User: I have an antibody Fv designed against bacteriophage lambda head decoration protein D. How does it sit on its target?

Target: MNIPGLTVAKTAEGEVKPRVIVCHGGEDGLAKQAIDGSALLIGVSTIVGGGDGEVFDVIRSGLAPVFYSETIAIGDPITANADGRAKKAMSGDFIIGYAEVVGDADELGTIWIAPSKQA

Starting design: VH: QVQLVQSGAEVKKPGASVKVSCKASGYTSTIYINNWVRQAPGQGLEWMGELFAANGKAYYDEKFQGRVTMTRDTSISTAYMELSRLRSDDTAVYYCARPKLTQGSSLAYWGQGTTVTVSS VL: DIQMTQSPSFLSASVGDRVTITCRASQSIETILAWYQQKPEKAPKRLIYKASNLQSGVPSRFSGSGSGTEFTLTISSLQPEDFATYYCQQSYEGPITFGQGTKLEIK

The two are predicted to dock like this:
Amino acid sequence: MNIPGLTVAKTAEGEVKPRVIVCHGGEDGLAKQAIDGSALLIGVSTIVGGGDGEVFDVIRSGLAPVFYSETIAIGDPITANADGRAKKAMSGDFIIGYAEVVGDADELGTIWIAPSKQA
Amino acid sequence: QVQLVQSGAEVKKPGASVKVSCKASGYTSTIYINNWVRQAPGQGLEWMGELFAANGKAYYDEKFQGRVTMTRDTSISTAYMELSRLRSDDTAVYYCARPKLTQGSSLAYWGQGTTVTVSS
Amino acid sequence: DIQMTQSPSFLSASVGDRVTITCRASQSIETILAWYQQKPEKAPKRLIYKASNLQSGVPSRFSGSGSGTEFTLTISSLQPEDFATYYCQQSYEGPITFGQGTKLEIK
Repeated sequence: MNIPGLTVAKTAEGEVKPRVIVCHGGEDGLAKQAIDGSALLIGVSTIVGGGDGEVFDVIRSGLAPVFYSETIAIGDPITANADGRAKKAMSGDFIIGYAEVVGDADELGTIWIAPSKQA
Repeated sequence: QVQLVQSGAEVKKPGASVKVSCKASGYTSTIYINNWVRQAPGQGLEWMGELFAANGKAYYDEKFQGRVTMTRDTSISTAYMELSRLRSDDTAVYYCARPKLTQGSSLAYWGQGTTVTVSS
Repeated sequence: DIQMTQSPSFLSASVGDRVTITCRASQSIETILAWYQQKPEKAPKRLIYKASNLQSGVPSRFSGSGSGTEFTLTISSLQPEDFATYYCQQSYEGPITFGQGTKLEIK
């Protein structure tokens, strides 16, 4: 059974690189590349990302391809590193979701988007 | 371990459409990215687009936008590429290709290619 | 779009030679680059992924290096079966792009 994922348009605040984790920008309708797990994570950018001030797509639900920043195992809780890439969440981090595939740093993995907070 | 087997050669007239299939065998995941790459005679490799099978969403190179549609049927492990309004310069070998999970986004597995000839 | 430029476009060499093919990206792609070998009437075969990782089953005479915008494929001692066309490819950012190819011919 196919359930369509939610993809919404946002306006980029600063450059948002391809296939990275994003968070809210400073105003309504803005999103920016995440730099850590200290704030709510809202989705993942697509293969094209978004230039500063450009409208770009954010994948908000379902499975999303994302660059990994370290070795990640299936089921690991996922947050953003300084470059917006997936890393294993630490206690207290906001979580964008959970890994669906194993992978190493700078590889294209897949996460299930399920925002929460790591205990 | 994954094998990609493509449909057979096609001869088409200008203005027609072609639909090429790519069936995976071996152990395959429903989490894959299927790419289509073509190669005109004597020319280099040209990426056409990708399909993320888990959500069915495709991204196309701009030069094919509006003429190409990439789809899949997960129940039979098959991906499809349809190119419409064919022109003589669409004559090429069309490849499907996929990354191997754990080895990044480059193309580990390739189909054998499907020759599409567009002639009047 | 990220342009990939290979050099040289044609290379004539003898069995036993050391050859180097270079690939330049128009902007940084970090290490997200692959090298492919293609023989006539065959699909491409991946040799190297992530700039320097050798694909299983590929002879150790093949090696890759580089990051950012400059990359090389080296064949340390050319064998008869190595005469083919070689392509680099970035998969950092869509559209995914290949270099124009380097045809390696027997001298």

Expert: The poses and binding outcomes here are all computed, and none is measured. Numbering runs sequentially along each chain.

VH Ile31, Ile33, Phe52 and Ala54 cover a hydrophobic patch around target Leu63 and Pro65, while CDR-H3 meets target Val101, Val102 and Leu108. VH Tyr59 and VL Ile96 rest against target Ile47, whose backbone hydrogen-bonds to that of VL Gly94. Salt bridges join VH Glu50 to target Arg19, VL Glu30 to target Arg85, and VL Lys50 to target Glu107. This design is our first baseline.

User: Rate VH T102G as positive, negative, or null for affinity.

Expert: Positive, by prediction, so it becomes the baseline. In CDR-H3, Thr102 lies against target Val102, whereas glycine only grazes target Val102, Gly103 and Glu107. The contacts don't explain the gain, though removing a branched side chain may let the loop settle more comfortably.

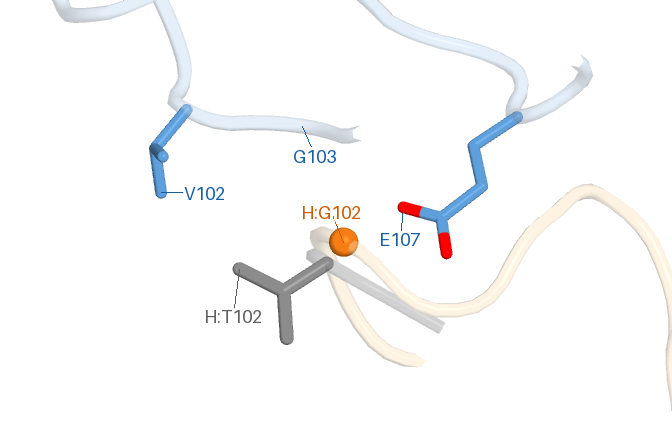
VH T102G, with the old side chain in gray, the new residue in orange, and target Val102, Gly103 and Glu107 in blue. Each close-up shows one of several predicted models, with close polar atoms joined by dashes; the text counts only contacts that most of the models share.

User: What does VH S105P do to binding?

Expert: It strengthens predicted binding and is carried forward. Serine contacts target Leu108, and proline adds target Phe67. Nearby, VH Leu101 now reaches target Leu108, and VH Gly102 forms a backbone hydrogen bond with it. Proline's nonpolar ring plausibly suits this hydrophobic pair while steadying CDR-H3.

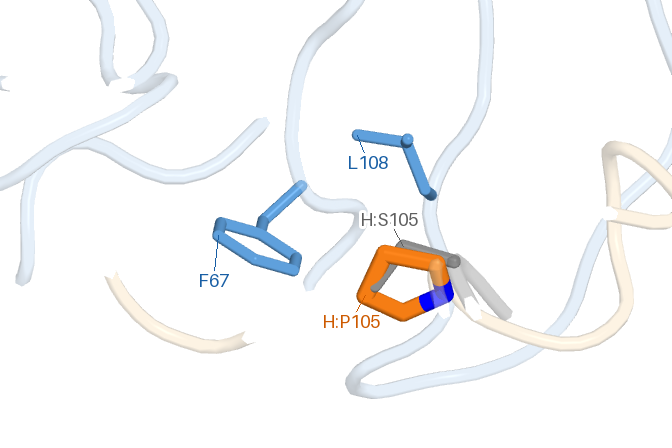
VH S105P beside target Phe67 and Leu108.

User: I need a binder at least as good as the baseline. Does VL E93S clear that bar?

Expert: Yes, it roughly matches it in predicted binding, though the baseline keeps glutamate. This CDR-L3 residue leans on target Pro18, while serine merely brushes target Pro18, Ile47 and Val48. The glutamate's packing seems to contribute little.

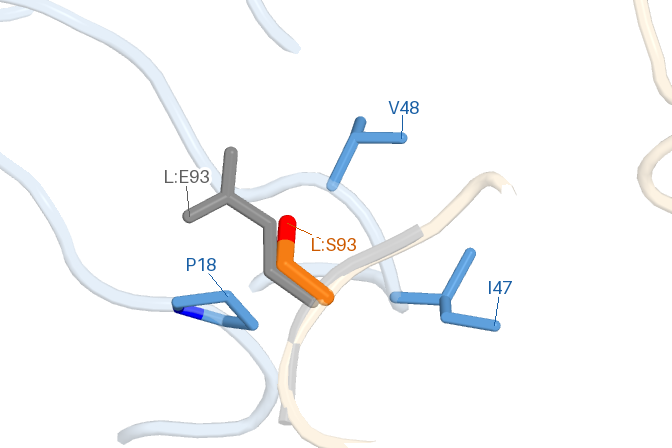
VL E93S with target Pro18, Ile47 and Val48.

User: Is combining VH F52M and VH P105F bad news for binding?

Expert: Yes, predicted binding is far worse, and neither is kept. In the baseline, VH Phe52 covers target Leu63, Ala64 and Pro65, and VH Pro105 meets target Phe67 and Leu108. The variant has no reliable pose from which to read contacts. Losing the CDR-H2 aromatic ring or crowding CDR-H3 could each hurt, but this round cannot separate them.

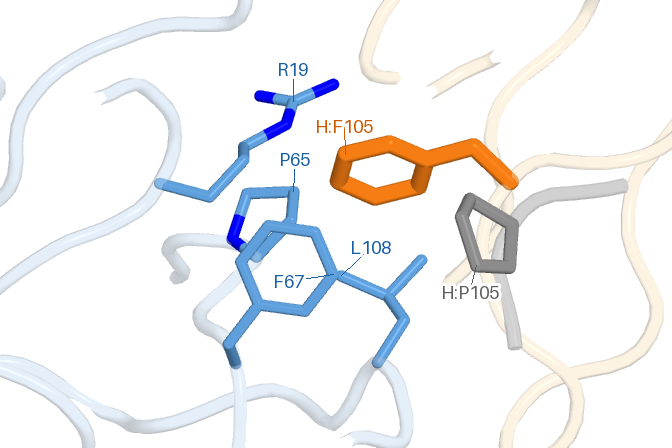
VH P105F, one of the paired substitutions, with target Arg19, Pro65, Phe67 and Leu108.

User: Is VH N55F positive, negative, or null for affinity?

Expert: Negative, the prediction says, so asparagine stays. From CDR-H2 it skims target Pro4, Gly5 and Leu63, whereas phenylalanine settles against target Leu6, Thr7 and Ile59. The contacts leave the loss unexplained, and show that added packing need not improve a design.

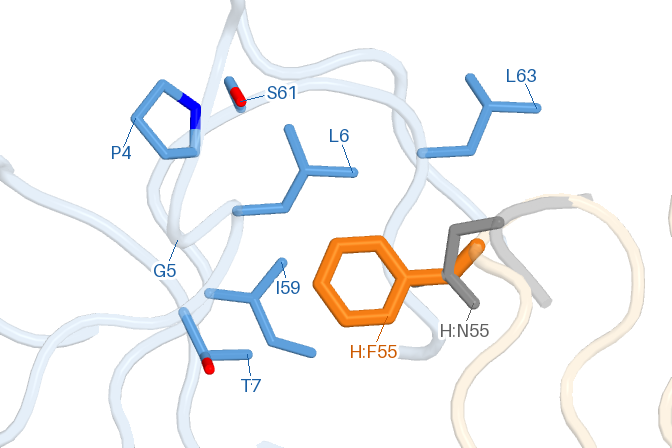
VH N55F among target Pro4, Gly5, Leu6, Thr7, Ile59 and Leu63.

User: How does VH Y59L affect binding?

Expert: It weakens modelled binding and is dropped. The CDR-H2 tyrosine spans target Thr46 and Ile47, but leucine reaches only Ile47. A broad aromatic ring probably covers this target loop better than a shorter, branched side chain.

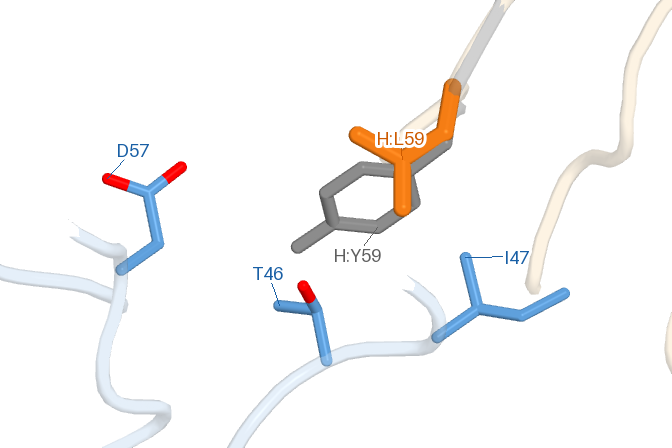
VH Y59L near target Thr46, Ile47 and Asp57.

User: Does VH Q103G at least match the baseline?

Expert: Yes, it is predicted to surpass it, and becomes the new baseline. Glutamine hardly engages target Glu107, while glycine makes a backbone-to-backbone hydrogen bond with target Leu108. Its flexibility may let CDR-H3 approach that strand more closely. The gain comes despite VL Lys50 losing its hydrogen bond to the backbone of target Ala105.

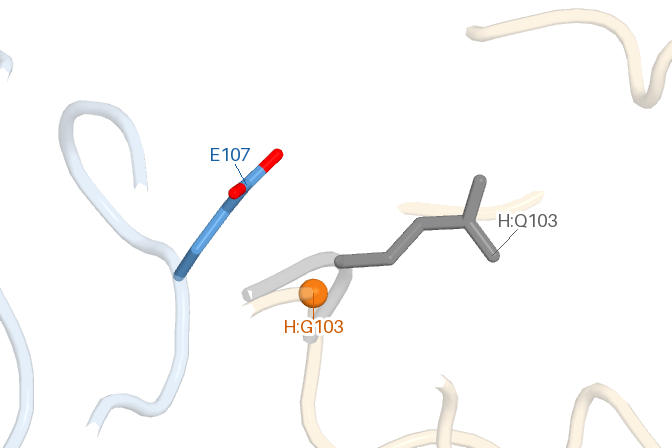
VH Q103G next to target Glu107.

User: Does VL G94V spell bad news for binding?

Expert: Yes, the computed loss is large, so glycine remains. Valine contacts target Ile47 and Val48 but gives up glycine's backbone hydrogen bond to Ile47, and VL Glu93 slips off target Pro18. Additions elsewhere don't compensate: VH Tyr59 hydrogen-bonds to target Asp57, and VL Lys50 regains its bond to target Ala105 and meets target Asp106. A side chain here likely keeps CDR-L3 from pairing with the target backbone.

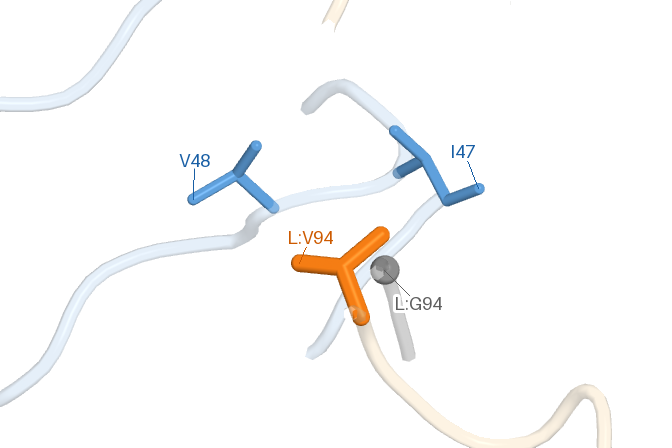
VL G94V beside target Ile47 and Val48.

User: How would you rate VH L101Q for affinity: positive, negative, or null?

Expert: Positive in the prediction, and it joins the baseline. By now the leucine only grazes target Val101, and glutamine has no consistent target contact in this round. VL Lys50 gains a hydrogen bond to the backbone of target Ala105 and contact with target Asp106, while VH Gly103 loses its bond to target Leu108. A polar residue may suit this lightly engaged CDR-H3 position, but the contacts give no clear cause.

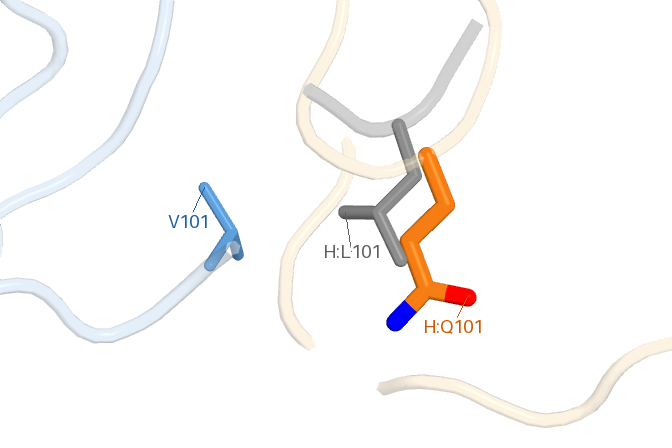
VH L101Q with target Val101.

User: What do VH Y59F and VL I96Y do to binding together?

Expert: They strengthen predicted binding, and both are kept. VH Phe59 retains the aromatic ring and shifts from target Thr46 and Ile47 to Ile47 and Val48. VL Tyr96 preserves isoleucine's contact with target Ile47 and adds a hydrogen bond to target Arg19. Either the more hydrophobic packing or the new bond could help, so neither substitution gets sole credit.

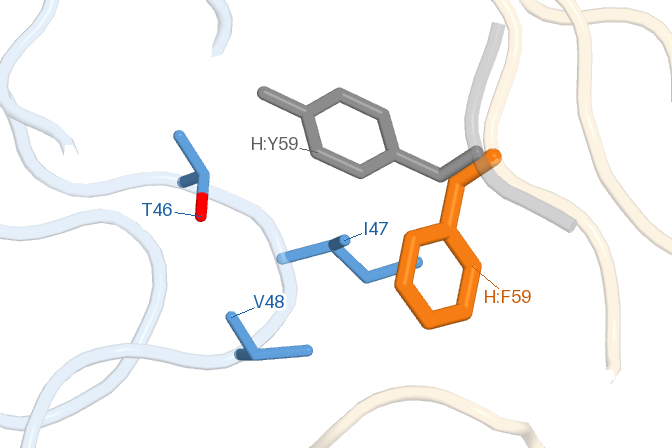
VH Y59F, one of the paired substitutions, with target Thr46, Ile47 and Val48.

User: Is the VL E93W variant at least as good as the baseline?

Expert: Yes, it is predicted to be about level, and the baseline is unchanged. Glutamate now rests on target Pro18 and Val48, whereas tryptophan lies across target Glu15, Lys17 and Pro18. VL Tyr92 takes over from VL Ile32 against target Phe67, and VL Glu30 loses a salt bridge to target Lys17. These gains and losses may cancel.

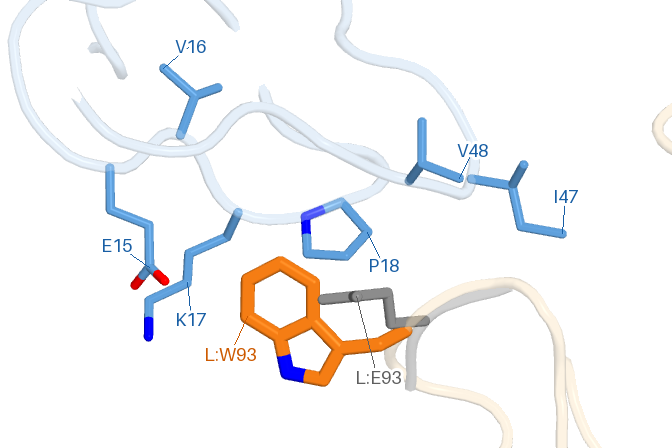
VL E93W among target Glu15, Lys17, Pro18, Ile47 and Val48.

User: Would VH F59L be bad news for binding?

Expert: Yes, modelled binding falls sharply, so phenylalanine stays. Leucine holds target Ile47 but lets go of Val48, and the framework residue VH Trp47 loses its own contact with target Ile47. Leucine now trails both tyrosine and phenylalanine here, suggesting that the ring matters.

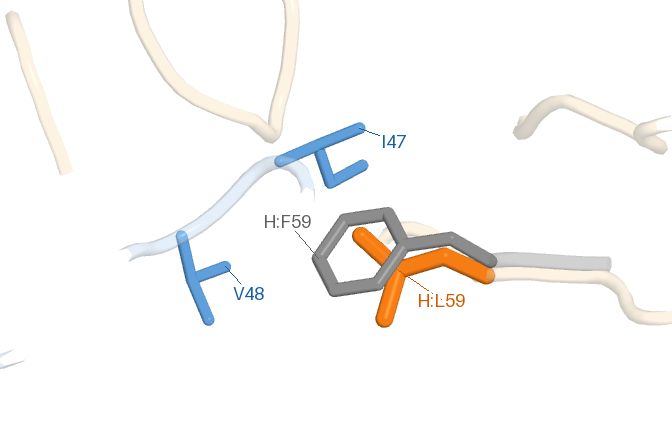
VH F59L beside target Ile47 and Val48.

User: Rate VL I32R for affinity: positive, negative, or null.

Expert: Negative, as computed, and it is set aside. Like isoleucine, arginine in this CDR-L1 position contacts target Phe67. It adds a hydrogen bond to the backbone of target Asp106, but brings positive charge near target Arg85. VL Lys50 loses target Ala105 and Asp106, and a baseline backbone hydrogen bond between VH Gly104 and target Leu108 disappears. Repulsion and these losses probably outweigh the new bond.

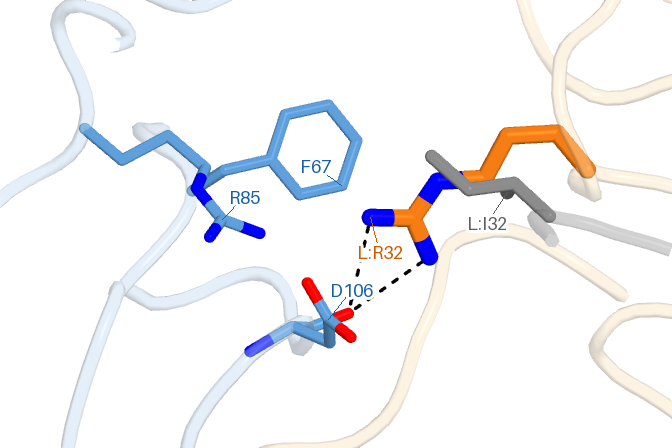
VL I32R with target Phe67, Arg85 and Asp106.

User: What happens to binding with VH A54P?

Expert: It is predicted to weaken, so alanine is retained. Both residues hydrogen-bond through their backbone to target Asn2. Proline adds contact with target Leu63, and VH Phe52 picks up target Ala64. Nothing there explains the decline, although proline's rigid backbone might strain CDR-H2.

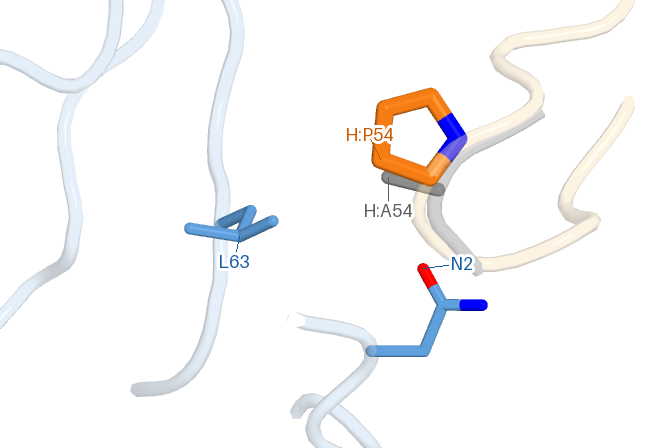
VH A54P near target Asn2 and Leu63.

User: Does VH G103I clear the bar set by the baseline?

Expert: No, its predicted binding falls short, and glycine stays. Glycine lightly touches target Glu107 and Leu108, while isoleucine brushes only Leu108, and neighboring VH Gly104 loses its backbone hydrogen bond to that residue. A bulky side chain may hold the loop away from the strand, which would also fit glutamine faring worse than glycine.

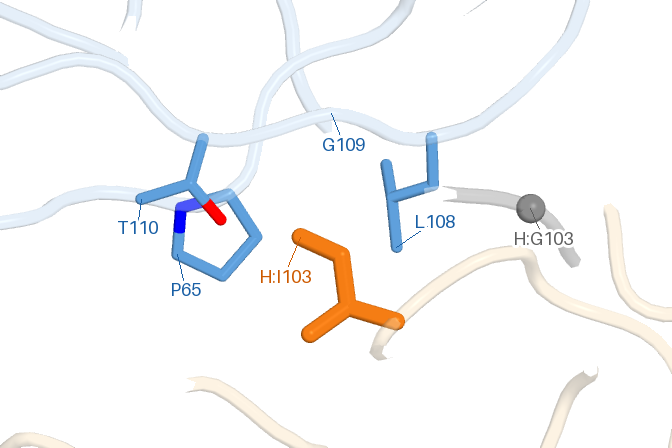
VH G103I, with the old binder laid onto the new pose, near target Pro65, Leu108, Gly109 and Thr110.

User: Which design is best overall?

Expert: The one carrying VH Y59F, L101Q, T102G, Q103G and S105P, plus VL I96Y. Its predicted binding is far better than the starting design's, and its interface is modelled with confidence.

Final design: VH: QVQLVQSGAEVKKPGASVKVSCKASGYTSTIYINNWVRQAPGQGLEWMGELFAANGKAFYDEKFQGRVTMTRDTSISTAYMELSRLRSDDTAVYYCARPKQGGGPSLAYWGQGTTVTVSS VL: DIQMTQSPSFLSASVGDRVTITCRASQSIETILAWYQQKPEKAPKRLIYKASNLQSGVPSRFSGSGSGTEFTLTISSLQPEDFATYYCQQSYEGPYTFGQGTKLEIK

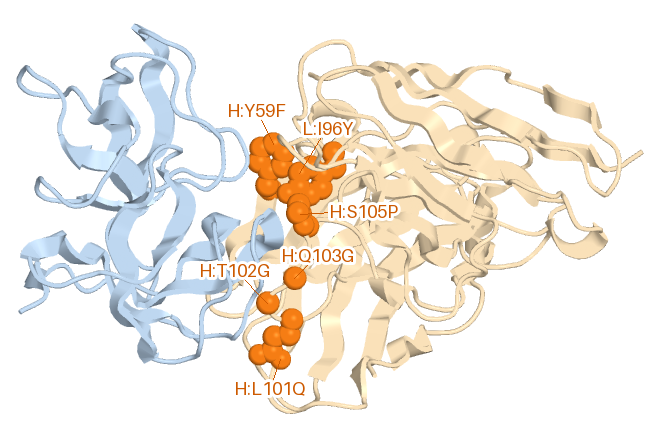
The whole final complex, with the target in pale blue, the binder in pale orange, and side chains that differ from the start as orange spheres.

User: What does this target want from a binder?

Expert: Around target Ile47 and Val48, the predictions favor an aromatic ring at VH 59 and glycine at VL 94 for backbone pairing. VL Tyr96, which hydrogen-bonds to target Arg19, is favored together with VH Phe59.

Along target Leu108, they favor a slim CDR-H3, with glycines at VH 102 and 103, a backbone hydrogen bond from VH Gly104, and VH Pro105 against target Phe67 and Leu108. Glutamine is preferred to leucine at VH 101.

The best model also keeps hydrophobic VH Ile31, Ile33 and Phe52 over the patch at target Leu63 and Pro65. Its charges are complementary: VH Glu50 pairs with target Arg19, VL Glu30 with target Lys17 and Arg85, and VL Lys50 with target Glu107. VL 93 tolerates small and large side chains alike.

The predictions argue against leucine at VH 59, bulk at VL 94 or VH 103, arginine at VL 32 near target Arg85, proline at VH 54, phenylalanine at VH 55, and VH F52M combined with P105F. Overall, they favor close backbone approach and well-placed rings over simply adding contacts.